Engineer: Which surface does the binder cover? The target is an exonuclease domain-containing protein from Alphaproteobacteria, possibly just one domain of it.

Target sequence: MKDIAFIDLEASGLGAKSWPIEAGWCFLSGNPQALLIKPHATWPLDQWDEAAFALHGVAYDDLLKAGVAIEEVCTALNEALAGKKVYSDAPDWDGFWFYRLFQAAGVRQEFVLRDFYDVFRNTPKEILKSIVEEANKNAPRAHRAVPDVLHMRALYELAAKQN

Starting binder, an 85-residue minibinder: SDELIEFARQFLKFRRPWMRFFRKEIERGGLNPDMEEKIDIMEEVIEEMQEFLRKYYEERGELPSDEEILEAFKRIVRRVISRMR

Predicted complex (target, then binder):
């Protein structure tokens, strides 16, 4: 029953060497979860982009004050997501950021990302357009991990109603 | 800068087709990079894209069209990957 999860990461920047600042996830039911990620000493400050900051609105000092240590973040992610079908809407980029996170923590990643848009591989384009329009009204994206995983859940639920 | 903001907008707009093309070019090139190598390749591509946008704006006083950006991305990916063979 609870074998599906949606995951999203926010990052310090848009480059491939940027680092994760927030992880969020949810299941088909229940409340979403999120953790701010305390910057690790090995993560370069020149990968902090003002353009990315303009999108997510999380200040560097907030990460230092409220961020969770990367070892605890990795443990929480493994406990929540191991054995689940874990969907990401950007699995290549979330993959880069998870790699950086787990490598720095020295923890083995125990889940595999699936491309969320595979859910729609057999969905006619006109129906997909209406699903996206409805999800944009009811659960809009906001460049933060919680709204963005709830957006994916809404899309998934609407797709399930179509068949 | 304005160039970086425009790159961010284009990156968000085209992220999925860019990664699809990137994966296909790695495969066509006969490469089997590990994750650290993939990250390094993509970072080099991004650096060259930023330089393309900077030079384009410097020379013309305007930013390139979506089509010009996509074609530049394809050209840059092919060039970066060819240097790794």

Analyst: It covers a helical face bearing the target's W93, F96 and Y99, the loop from L14 to K17, and a helical patch around A51 and L55. The acidic D92 and D115 also line the site. The binder's first two helices lie across this surface. All structures and effects here come from computation, and none from experiment.

Engineer: What does L12I/R15M/E36T do to the binder?

Analyst: It is a large predicted loss, with no reliable placement on the target. In the starting design, helix 1's L12 grazes the target's L55 and R15 rests on its W93, while helix 2's E36 hydrogen-bonds to its Y99. Shorter threonine may not reach that tyrosine, but no mutation can be singled out.

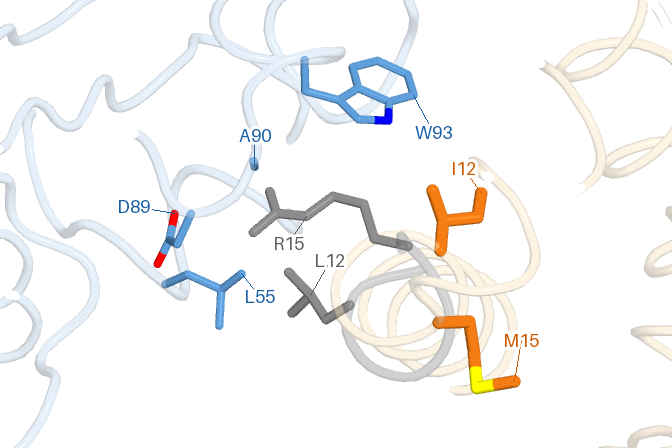
L12I and R15M, laid onto the earlier pose near the target's L55 and W93, with old side chains gray, new ones orange and target residues blue. Only one of the repeated predictions is pictured each time, with dashes for its possible hydrogen bonds; the text follows the consensus of the predictions, so the two can differ.

Engineer: And R15E/M19G/M42I?

Analyst: That design is far less likely to bind, by the model, and its position is uncertain. The original R15, M19 and M42 all touch the target's W93. Reversing a charge, deleting a side chain and adding a branch together may disrupt the cover over that ring.

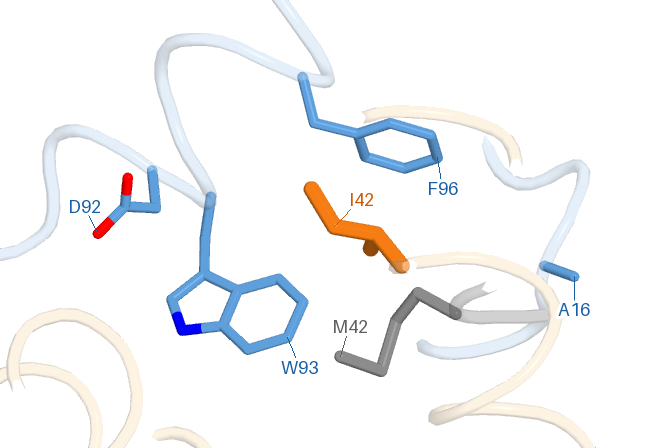
M42I near the target's A16, D92, W93 and F96.

Engineer: What about M42V alone, in helix 2?

Analyst: It outperforms the start in silico and becomes the working design. Valine keeps methionine's contacts with the target's A16, W93 and F96, and the binder's K38 now reaches F96 too. A compact hydrophobic side chain plausibly lets the helix settle better against these rings.

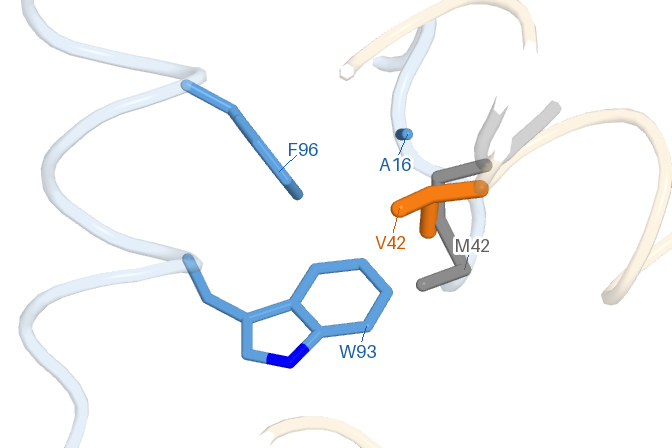
M42V beside the target's A16, W93 and F96.

Engineer: How does L4E/M19G/K38Q compare with that?

Analyst: It is predicted to be strongly deleterious. L4 sat against the target's E50 and A51, M19 against D92 and W93, and K38 against F96; their replacements make only glancing contact. The binder's R23 gains a salt bridge to the target's D115 while R16 loses its own. The thinner packing probably matters, and E4 may also be unwelcome near the target's acidic E50.

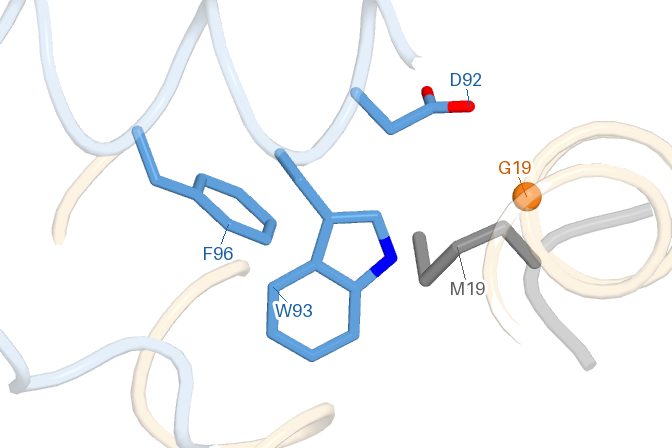
M19G near the target's D92, W93 and F96.

Engineer: And I46V/Q50R, further along helix 2?

Analyst: That is a predicted gain, and both mutations join the working design. Q50 had no lasting contact, whereas R50 forms a salt bridge with the target's D49. V46 stays on the target's G15 but gives up W93, and the binder's A8 gains contact with the target's L14. The charge pair is an appealing explanation, though it isn't isolated.

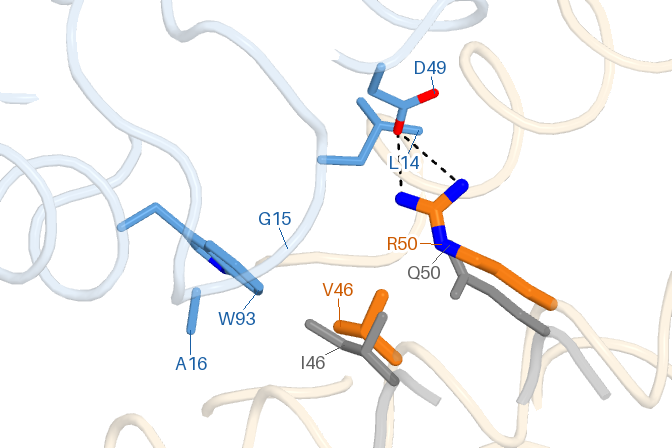
I46V and Q50R with the target's G15, D49 and W93.

Engineer: What happens with M35W/E36I, in the same helix?

Analyst: The design badly underperforms in silico, without a dependable pose. M35 lay against the target's F96 and Y99, and E36 hydrogen-bonded to Y99. Isoleucine's side chain cannot make that bond, and tryptophan may be too bulky beside the rings.

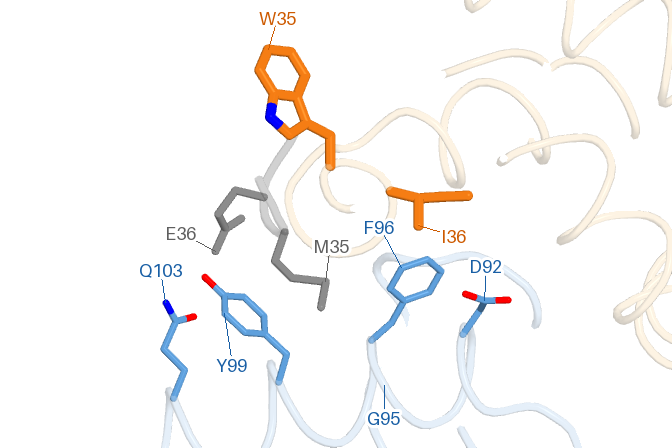
M35W and E36I, laid onto the earlier pose near the target's F96 and Y99.

Engineer: What about A8V in helix 1?

Analyst: It is less likely to bind, by the model. Valine touches the target's L14, A51 and L55 just as alanine does, but the binder's W18 loses the target's W93. I infer a tight space, where extra bulk nudges the helix away.

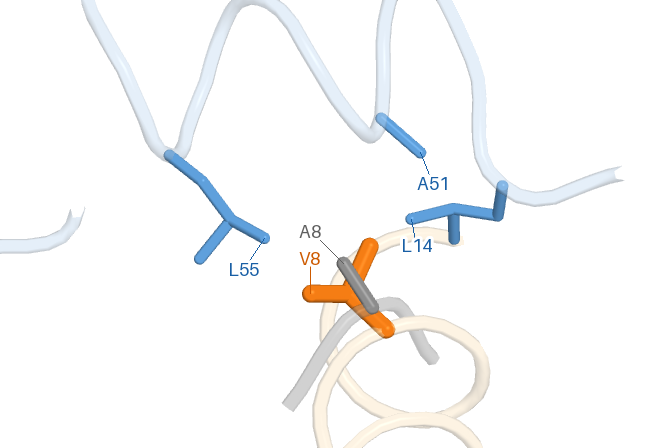
A8V among the target's L14, A51 and L55.

Engineer: And F7M/R9I/E43L?

Analyst: A large predicted loss, leaving the binder's placement unresolved. In helix 1, F7 leaned on the target's L14 and R9 only brushed L55. In helix 2, E43 hydrogen-bonded to the backbone of the target's A16 and K17. Leucine cannot supply those bonds, although the other mutations may contribute.

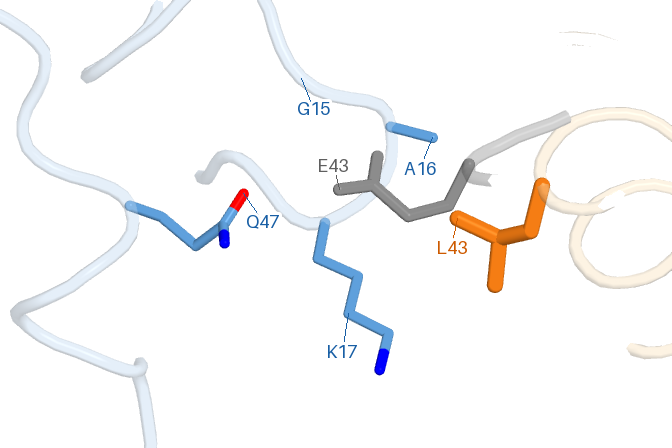
E43L beside the target's G15, A16 and K17.

Engineer: How does V42Y/V46Q fare?

Analyst: It is predicted to be deleterious. Y42 keeps valine's contacts with the target's A16, W93 and F96, and Q46 adds hydrogen bonds to the backbone of L14 and A16. The binder's E43 gains a salt bridge to the target's K17 but loses its bond to A16. Meanwhile A8 and W18 lose the target's L55 and W93, respectively. The larger side chains may shift the binder enough to outweigh the new bonds.

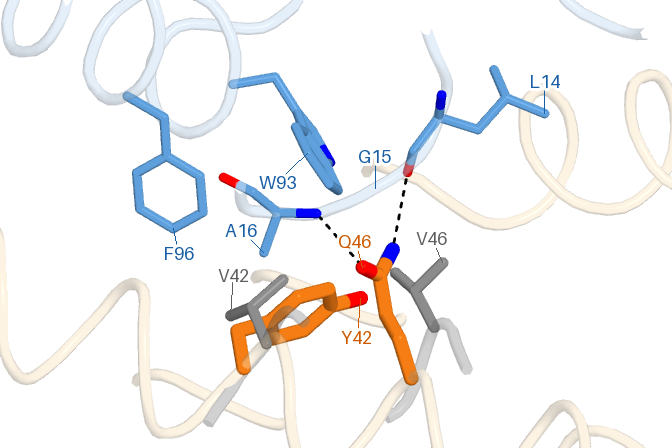
V42Y and V46Q with the target's L14, A16, W93 and F96.

Engineer: What does E43K do by itself?

Analyst: It makes the design much less likely to bind, by the model, and no trustworthy pose emerges. Glutamate accepted hydrogen bonds from the target's backbone at A16 and K17. Lysine's side chain cannot, and it brings positive charge toward K17, so this loop appears to favor an acidic partner.

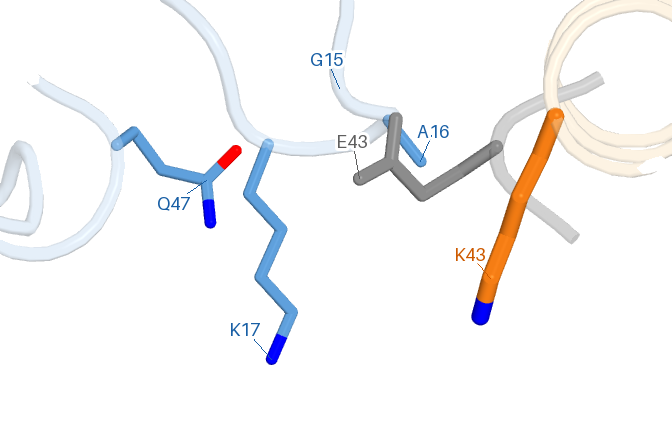
E43K beside the target's G15, A16 and K17.

Engineer: And A8N/E43D/V46A?

Analyst: It underperforms in silico by a wide margin. N8 keeps the target's L14 and A51 but loses L55. D43 still touches K17 but lacks glutamate's backbone bonds, and A46 falls away from G15. The binder's L4, F7 and K38 also lose contacts, though L12 gains one. Polar asparagine may suit its hydrophobic pocket poorly, but the effects cannot be separated.

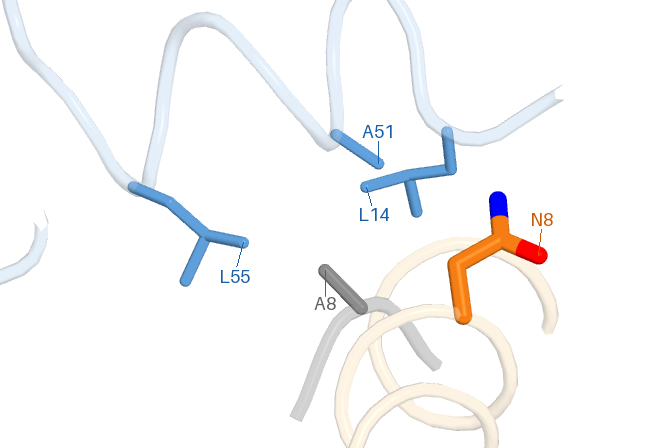
A8N among the target's L14, A51 and L55.

Engineer: What about I5K/V46I?

Analyst: That is a predicted loss. In helix 1, K5 touches the target's A54 as isoleucine did, while I46 keeps G15 and regains W93. The contacts don't explain this result.

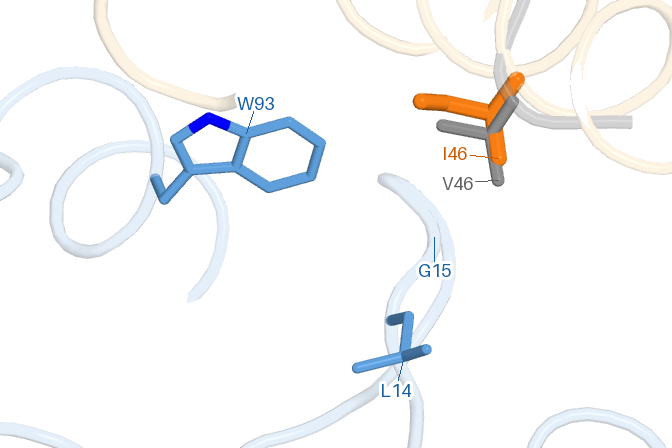
V46I near the target's L14, G15 and W93.

Engineer: And R15I in helix 1?

Analyst: It underperforms the working design in silico. Arginine lies along the target's A90 and W93; isoleucine keeps only W93, and the binder's A8 loses the target's L14. Arginine's long, flexible chain seems to fit better than a short branched one.

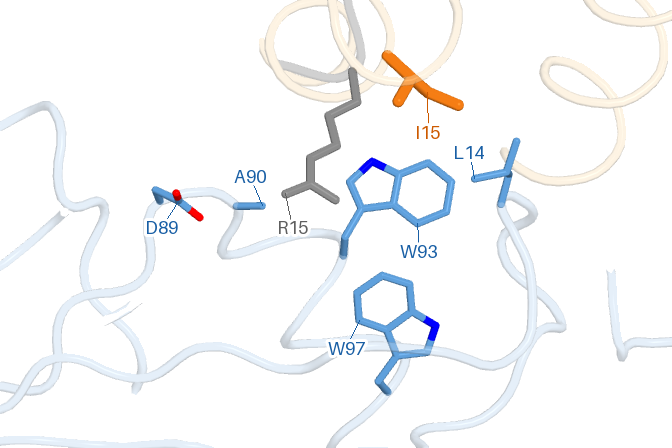
R15I near the target's L14, A90 and W93.

Engineer: What comes of L12K/R16H/E43D?

Analyst: It is predicted to be beneficial, and all three mutations enter the working design. K12 retains leucine's contact with the target's L55 and adds a salt bridge to E10 and a hydrogen bond to H143. H16 stays against the target's Y117, trading arginine's D115 salt bridge and D89 backbone bond for a hydrogen bond and close contact with D115. D43 bonds to the backbone of the target's A16, though no longer to that of K17. Elsewhere, V46 gains the target's W93 and I39 loses K17.

Lysine's hydrocarbon stem and charged tip seem well matched to this mixed patch, but credit belongs to the set. E43D also appeared in a design that fared poorly, so its own effect is unclear.

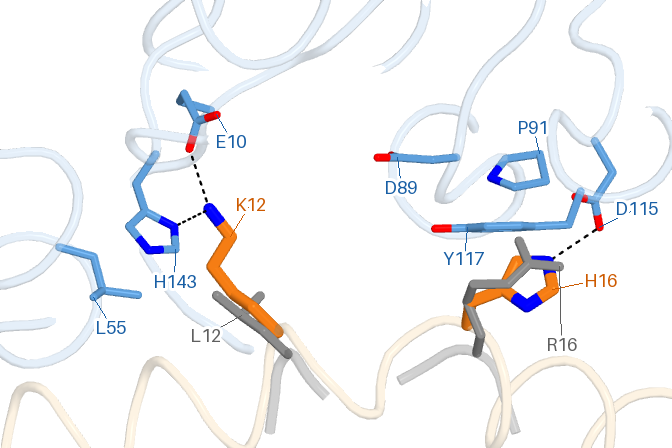
R16H and L12K with the target's E10, L55, D115, Y117 and H143.

Engineer: And A8V/M19G/R20K, all in helix 1?

Analyst: That design is far less likely to bind, by the model. V8 loses the target's L14, G19 loses W93 and scarcely meets D92, and K20 lacks arginine's salt bridge to D115. The binder's K12 also loses the target's L55 and H143. New salt bridges, from the binder's R15 and R23 to the target's D8 and D115 respectively, apparently cannot compensate.

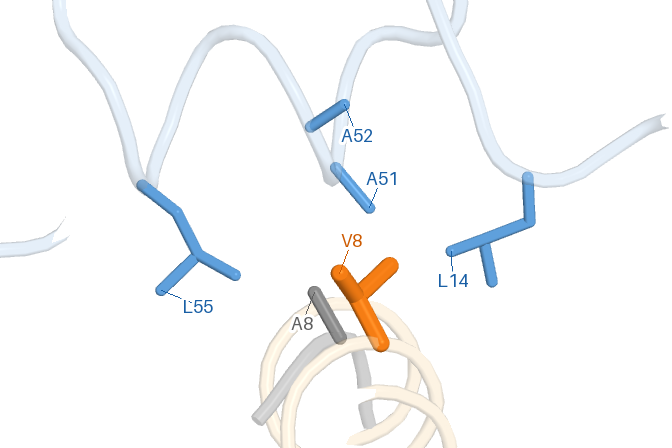
A8V with the target's L14, A51, A52 and L55.

Engineer: What does M19G do alone?

Analyst: It gives a large predicted loss. Methionine covered the target's D92 and W93, while glycine only skims D92. Further along the helix, L4 loses the target's E50 and A51, and K12 loses its bond to H143. Glycine probably both leaves a gap and loosens the helix. That fits the poor showing of every design containing M19G, without clearing the accompanying mutations.

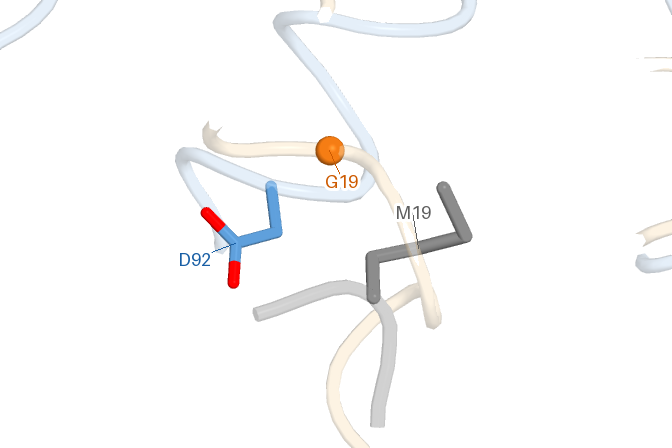
M19G near the target's D92, with the old binder laid onto the new pose.

Engineer: Which design is best overall?

Analyst: The one carrying L12K/R16H/M42V/E43D/I46V/Q50R. It is far more likely to bind than the start, by the model, and its interface is confidently predicted.

Final binder: SDELIEFARQFKKFRHPWMRFFRKEIERGGLNPDMEEKIDIVDEVVEEMREFLRKYYEERGELPSDEEILEAFKRIVRRVISRMR

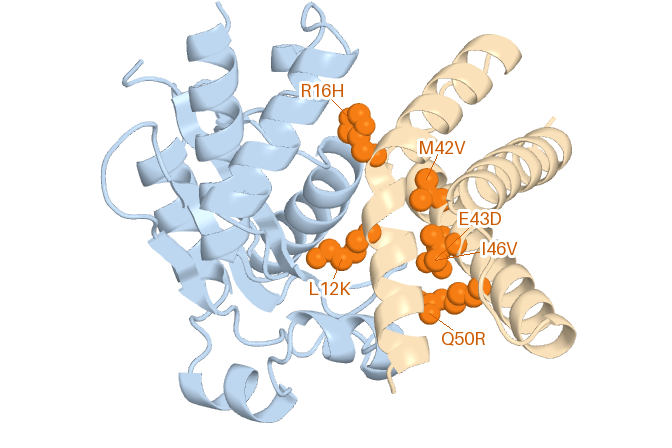
The final complex, with the target pale blue, the binder pale orange and side chains that differ from the start as orange spheres.

Engineer: What does this target want from a binder?

Analyst: The predictions favor close hydrophobic cover over the target's W93, F96 and Y99. On the binder, that means methionine at 19, compact valine at 42 and a long arginine at 15, supported by W18, M35 and I39. Small alanine at 8 suits the pocket formed by the target's L14, A51 and L55.

Around that core, they favor matched polar partners: an acid at binder position 43 for the target's A16 and K17, E36 for its Y99, and R20 and R23 for its D115 and D92. K12 facing the target's E10 and H143, H16 facing D115, V46 over G15 and R50 facing D49 are also favored, though only as parts of combinations.

The predictions argue against glycine at 19, lysine at 43, isoleucine at 15 and extra bulk at 8, and less directly against larger side chains at 42 and 46 together. In these models, new polar bonds do not rescue a design that loses packing elsewhere.